The target is a CRM domain-containing protein from a Gammaproteobacteria bacterium.

Target sequence: MFKKNAQKKYLRKLGHKLKPVVFIGNSGLSESVLKELFSTINHHELIKIKIKASNRIIRDQIIDEICKKTATQLVTQIGGIALIYKKNPETPKIKLPK

Starting minibinder: MSEDDYEELMIYFNSYLEYRRKFLRLAAKIGAAENPSEADLAELRELADKLEDYPRQILQVIAEVREEEAEERRERRRRRRQ

In silico complex, binder last:
Amino acid sequence: MFKKNAQKKYLRKLGHKLKPVVFIGNSGLSESVLKELFSTINHHELIKIKIKASNRIIRDQIIDEICKKTATQLVTQIGGIALIYKKNPETPKIKLPK
Amino acid sequence: MSEDDYEELMIYFNSYLEYRRKFLRLAAKIGAAENPSEADLAELRELADKLEDYPRQILQVIAEVREEEAEERRERRRRRRQ
């Protein structure tokens, strides 16, 4: 949970230039996809992912499961593209505003 | 409204226009096809989802800007009363 709207707004603005770097298809969250998600999140802290699903309800369920399993927070979502964030306490790269 | 807020709104608005153009072109292609591909139908659905979400996001940004401006006015009045 973001402490203030200012932090979410800052991350949203940073995210505009990002392109999706992890793609999740109809097969959902395989072990290999989860490993890729963990590695990519730890390295970048803020990424876009693209989810292909048969409908909006299933897509939103997959996004929720991703966030729960990776302990990430959803910053914004447009169609099948979600911007997610997790601080890497060992090697932080993004400084959030107070 | 700050310059950063204006720039963000323009990013969303221009994205909306781009996806609207793509949606209309793809819809015309599908409408002309005797047997449209599953890939094209899936892409049209994705474009429709984006066209639904962009206006909602624009409204969210506008609401955030209005709340920030209202808070600034309340703080200014409080400081003047001191």

The structures here are computed rather than measured, so read every effect on binding as a prediction.

The first round makes the replacements A42E and Q60E in the binder's second helix, where neither Ala42 nor Gln60 has a lasting contact with the target. Should the binder carry both, its affinity is predicted to rise. Glu42 forms a salt bridge with target Lys52 and Glu60 with target Lys8, although binder Glu46 loses a hydrogen bond to the target backbone. Placing acids beside free lysines probably explains the gain, and this variant becomes the working design.

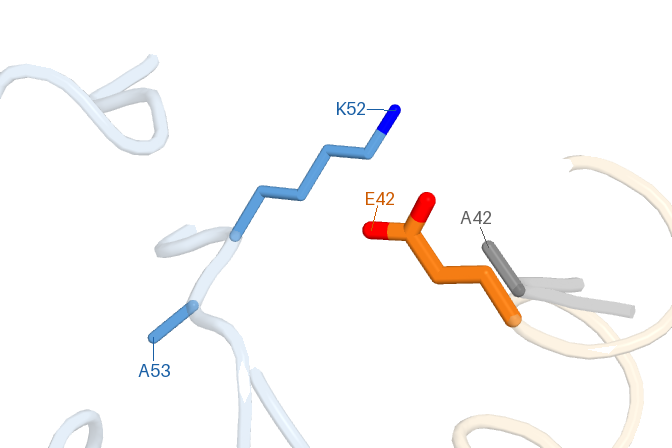
A42E near target Lys52 and Ala53, with the old side chain in gray, the new one in orange and target residues in blue. These views use one predicted model apiece and draw its polar contacts as dashes; a bond that most other predictions lack is treated as absent in the text.

Next come I11T and E68Y. Ile11, in the first helix, rests against target His16, and Glu68, late in the second, pairs with target Lys9. This variant's predicted binding is far weaker than that of the working design. No reliable bound arrangement emerges. The smaller threonine and the missing charge could each be responsible.

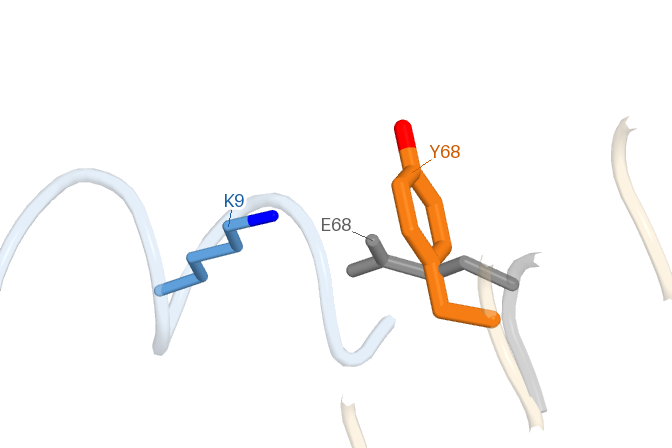
E68Y beside target Lys9, with the variant laid onto the earlier design's pose.

Round three combines D53S and E68M. Binder Asp53 bridges to target Arg56, lies against Ile78 and hydrogen bonds to the Gly79 backbone, while Glu68 holds target Lys9. Together, the replacements appear to disfavor binding strongly. The binder again has no dependable placement, perhaps because neither serine nor methionine can form a salt bridge.

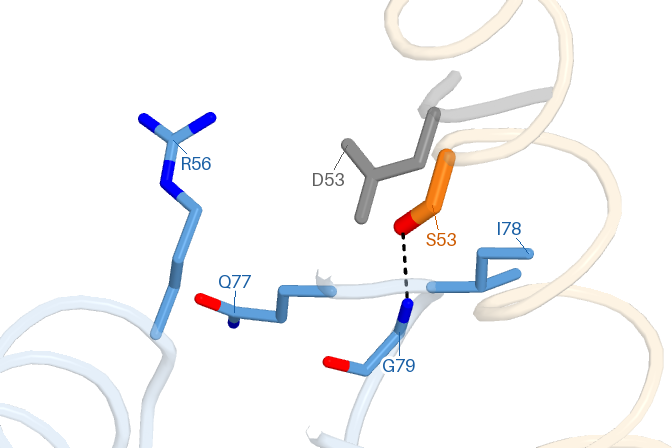
D53S with target Arg56, Gln77, Ile78 and Gly79.

D53E lengthens that same aspartate, and V61I enlarges a valine that only grazes target Arg12. If the binder takes on both, its engagement will likely be severely impaired. Glu53 reaches target Arg56 and Arg59 and touches Ile78 and Gly79, but the backbone hydrogen bond is gone. Ile61 leans on target Arg12, and the first helix's contacts shift. Charge alone may be insufficient at position 53, though the isoleucine could also be at fault.

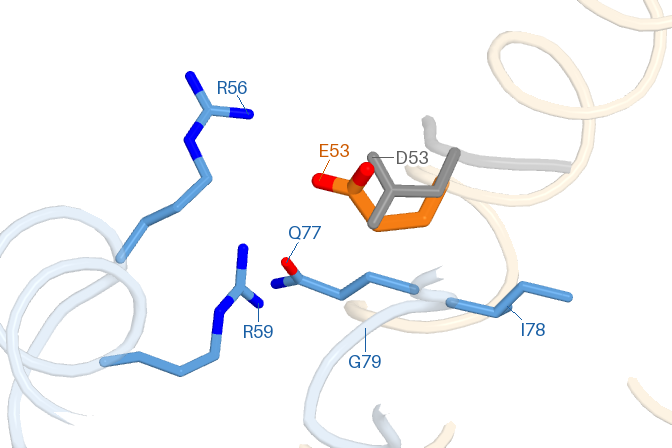
D53E among target Arg56, Arg59, Gln77, Ile78 and Gly79.

Round five pairs D53Q with R45M, changing the aspartate beside target Arg56 and Gly79 and an arginine that hydrogen bonds to the backbone of target Ser54. Should the binder carry these, its predicted affinity will fall sharply. Gln53 keeps only the contact with target Ile78, and Met45 finds no regular partner. Losing polar anchors at both positions is the likely cost.

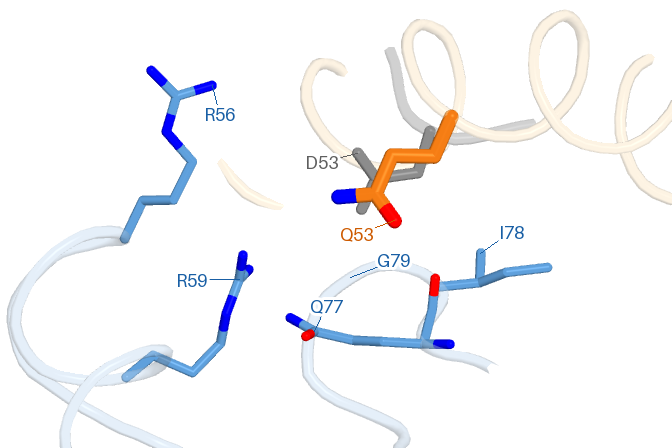
D53Q among target Arg56, Arg59, Gln77, Ile78 and Gly79.

E42Y and D49E follow. Glu42 pairs with target Lys52, while Asp49 bridges to target Arg56 and Arg59 and also makes a backbone hydrogen bond with Arg56. Here the modeled binding is on par with that of the working design, which is retained. Tyr42 lies along target Lys52 and hydrogen bonds to the Ala53 backbone. Glu49 still touches target Arg56 but bridges only to Arg59. The tyrosine's new contacts may offset the lost ones.

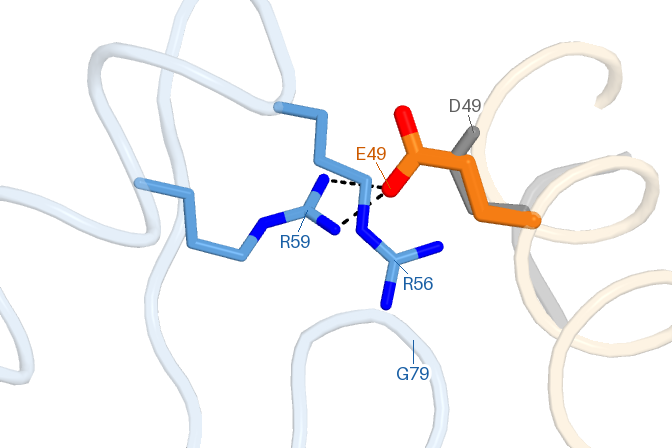
D49E with target Arg56, Arg59 and Gly79.

Round seven brings Y12F, Y54W and E60L. In the binder, Tyr12 sits against target His16, Tyr54 against Ile78, and Glu60 pairs with Lys8. As a set, these appear to work heavily against binding. Phe12 contacts target Arg12 instead, Trp54 stays on Ile78, and Leu60 has no consistent contact. Binder Asp5 and Glu8 also let go of target Lys13. The loss plausibly reflects the missing Lys8 salt bridge and a disturbed first helix.

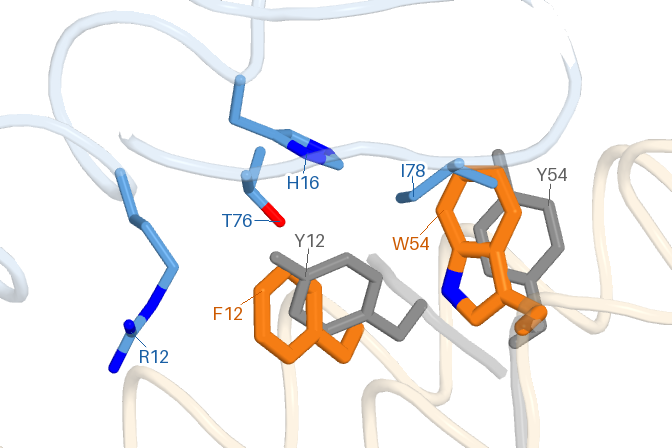
Y12F and Y54W with target Arg12, His16, Thr76 and Ile78.

D53H and E68K replace the acids that face target Arg56 and Lys9, respectively. If the binder takes them on, its engagement will likely be greatly impaired. The complex cannot be modeled with confidence. Lys68 would put like charges together, and histidine is a bulky substitute that lacks the aspartate's negative charge.

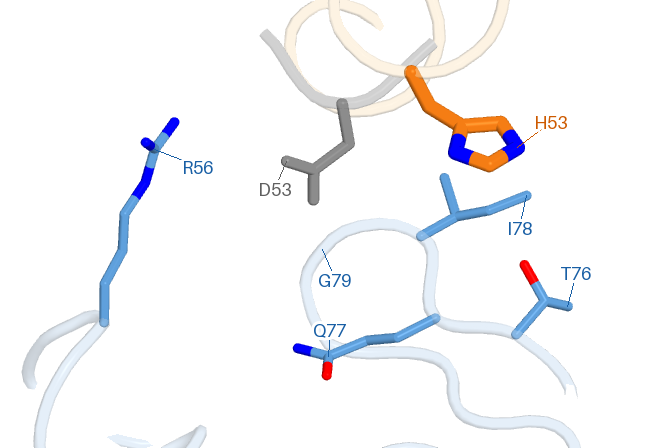
D53H with target Arg56, Thr76, Gln77, Ile78 and Gly79.

Round nine makes E8D, D49E and K50Y. Binder Glu8 spans target Arg12, Lys13 and His16, Asp49 holds Arg56 and Arg59, and binder Lys50 lies against target Ile78. With all three, affinity is expected to fall. Asp8 keeps the Arg12 salt bridge and His16 hydrogen bond but loses the glutamate's close packing. Glu49 retains only target Arg59, and Tyr50 covers Ile78 and Gly79. Since D49E was tolerated alongside E42Y, the other two replacements may matter more, unless Tyr42 was masking its cost.

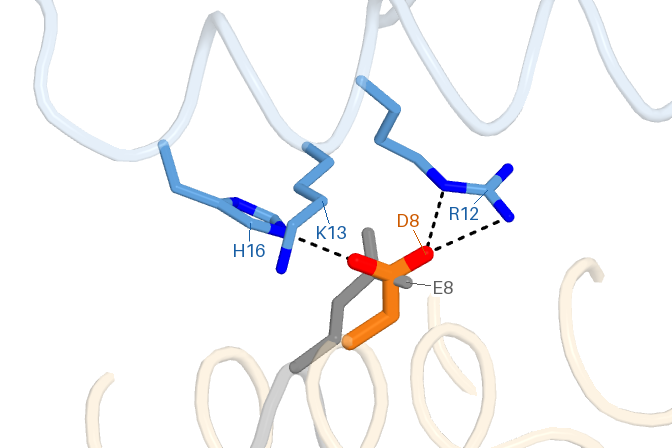
E8D beside target Arg12, Lys13 and His16.

D5E, E42D and D49K then alter three acids: Asp5 pairs with target Lys9 and Lys13, Glu42 with Lys52, and Asp49 with Arg56 and Arg59. This variant's computed binding is much weaker than that of the working design. It settles into no convincing position. The charge reversal beside two target arginines is the main suspect, although the two changes in length may contribute.

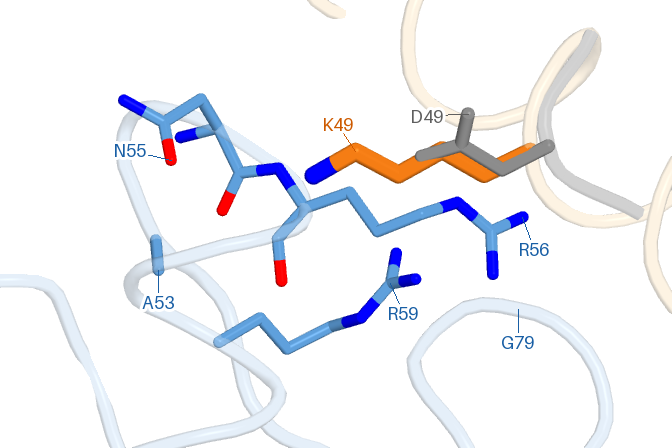
D49K near target Ala53, Asn55, Arg56, Arg59 and Gly79, with the variant laid onto the earlier design's pose.

Round eleven introduces I11Y, Y19D and V65A. Ile11 rests on target His16, whereas Tyr19 and Val65 make no sustained contact. Taken together, they appear to favor binding, and the variant becomes the working design. Tyr11 stays against target His16 and adds a hydrogen bond to its backbone, while Asp19 and Ala65 remain out of contact. Binder Asp4 and Glu7 take over target Lys13 from Asp5 and Glu8, and Tyr12 gains target Arg12. The tyrosine's ring and hydroxyl offer a plausible explanation, but its effect is not isolated.

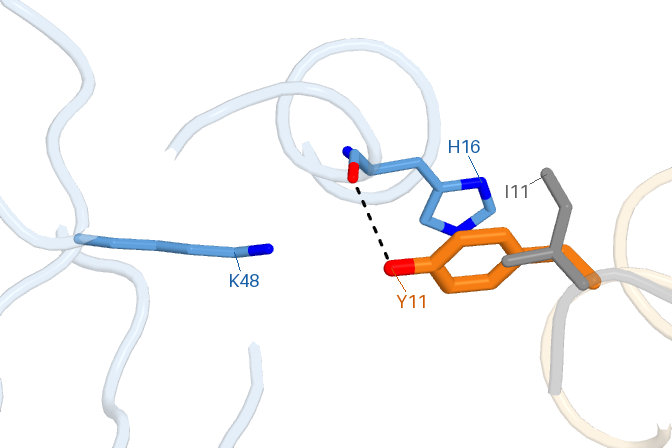
I11Y with target His16 and Lys48.

E7Y, E52Y and E64S remove the glutamates paired with target Lys13, Arg56 and Arg12, respectively. If the binder takes on these replacements, its engagement will likely be impaired. Tyr7 has no stable partner, Tyr52 lies against target Arg56, and Ser64 hydrogen bonds to target Asn5. Binder Glu60 also loses target Lys8. The new contacts, including a bridge from binder Asp49 to target Arg56, apparently do not repay the lost charge pairs.

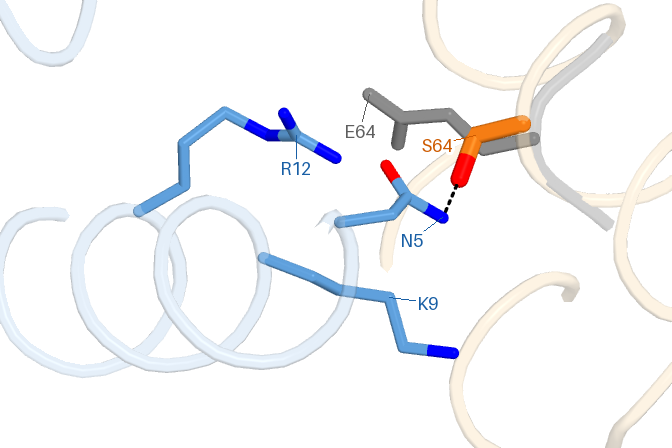
E64S with target Asn5, Lys9 and Arg12.

Round thirteen tries E8Y and Y12W. Glu8 bridges to target Arg12 and touches His16, while Tyr12 contacts target Arg12 and Ile78 and hydrogen bonds to His16. Should the binder carry both, its modeled affinity will drop steeply. Tyr8 lies against target Arg12, Lys13 and His16, and Trp12 against Arg12, His16 and Ile78, but neither keeps the polar bond it replaces. Binder Glu7 and Glu60 lose their salt bridges too. Extra bulk seems a poor exchange for these interactions.

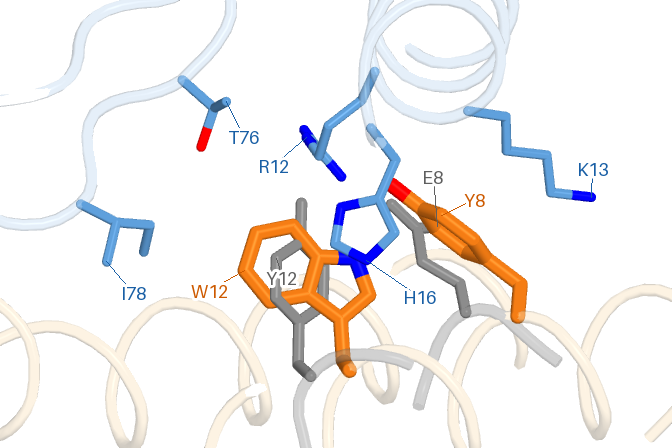
E8Y and Y12W with target Arg12, Lys13, His16, Thr76 and Ile78.

Y11Q, E52W and E60W replace the tyrosine bonded to the target His16 backbone and the glutamates paired with target Arg56 and Lys8. The variant's predicted binding is far below that of the working design. Gln11 touches target His16 without the hydrogen bond, and both tryptophans merely brush the target. Binder Glu8 and Tyr12 also lose hold of His16. The likely reason is that polar bonds are surrendered for very little packing.

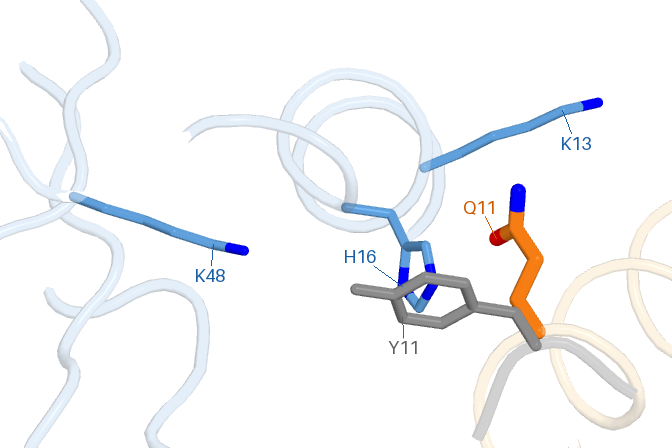
Y11Q with target Lys13, His16 and Lys48.

Round fifteen makes E7L, E8I and Q57L. Glu7 and Glu8 bridge to target Lys13 and Arg12, and Gln57 hydrogen bonds to target Thr76 while touching Ile78. Collectively, the replacements appear to disfavor binding. Leu7 only skims target His16, Ile8 sits against Arg12 and His16, and Leu57 stays on Ile78. These hydrocarbon side chains preserve some packing but cannot supply the polar bonds, which probably accounts for the decline.

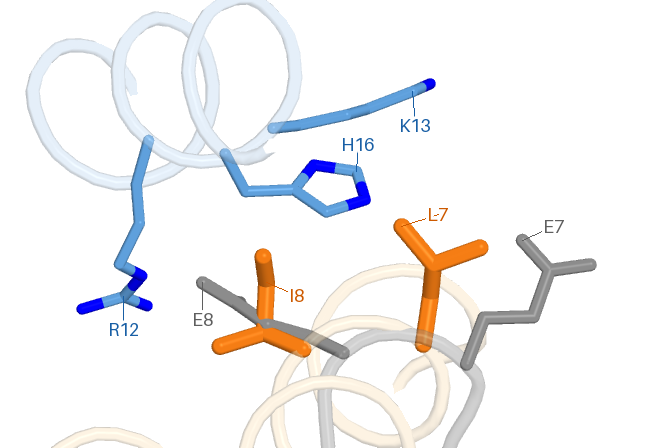
E7L and E8I with target Arg12, Lys13 and His16.

E46P, E52K and E67M all fall in the second helix, where Glu46 pairs with target Lys50, Glu52 pairs with target Arg56, and Glu67 is only marginally in contact with target Asn5. If the binder takes them on, its engagement will likely be badly impaired. No trustworthy complex results. Proline may distort the helix, and the new lysine would be expected to repel target Arg56.

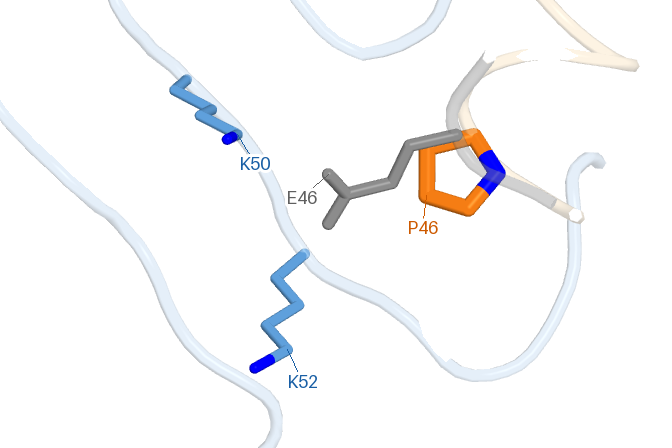
E46P near target Lys50 and Lys52, with the variant laid onto the earlier design's pose.

The best design overall comes from round eleven and carries I11Y, Y19D, A42E, Q60E and V65A. It has a confidently modeled interface and is predicted to bind better than the starting design.

Final sequence: MSEDDYEELMYYFNSYLEDRRKFLRLAAKIGAAENPSEADLEELRELADKLEDYPRQILEVIAEAREEEAEERRERRRRRRQ

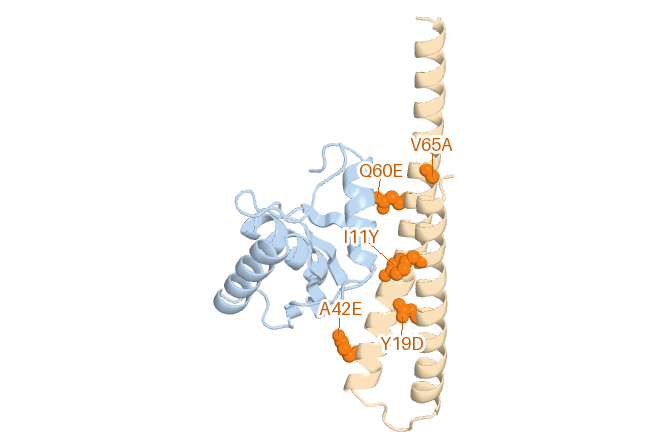
The final complex, with the target in pale blue, the binder in pale orange and side chains that differ from the start as orange spheres.

The predictions favor an acidic binder face against this lysine- and arginine-rich surface. Along the target helix running through Lys8, Lys9, Arg12 and Lys13, that means acids at binder positions 4, 5, 7, 8, 60, 64 and 68. Binder Glu46 meets target Lys50, and Asp49, Glu52 and Asp53 meet target Arg56 and Arg59. Aspartate looks especially well suited to position 53, where it also bonds to the target Gly79 backbone. Every variant altering position 53 or 68 fares far worse, though each carries another replacement too.

Target His16 appears to suit tyrosines at binder positions 11 and 12, which provide both packing and hydrogen bonds. Target Ile78 is covered by binder Tyr12, Lys50, Asp53, Tyr54 and Gln57. Position 42 seems more forgiving, accommodating glutamate or, alongside D49E, tyrosine. The predictions generally argue against trading salt bridges for hydrophobic bulk, placing lysine opposite the target's positive charges, or putting proline in the binding helix.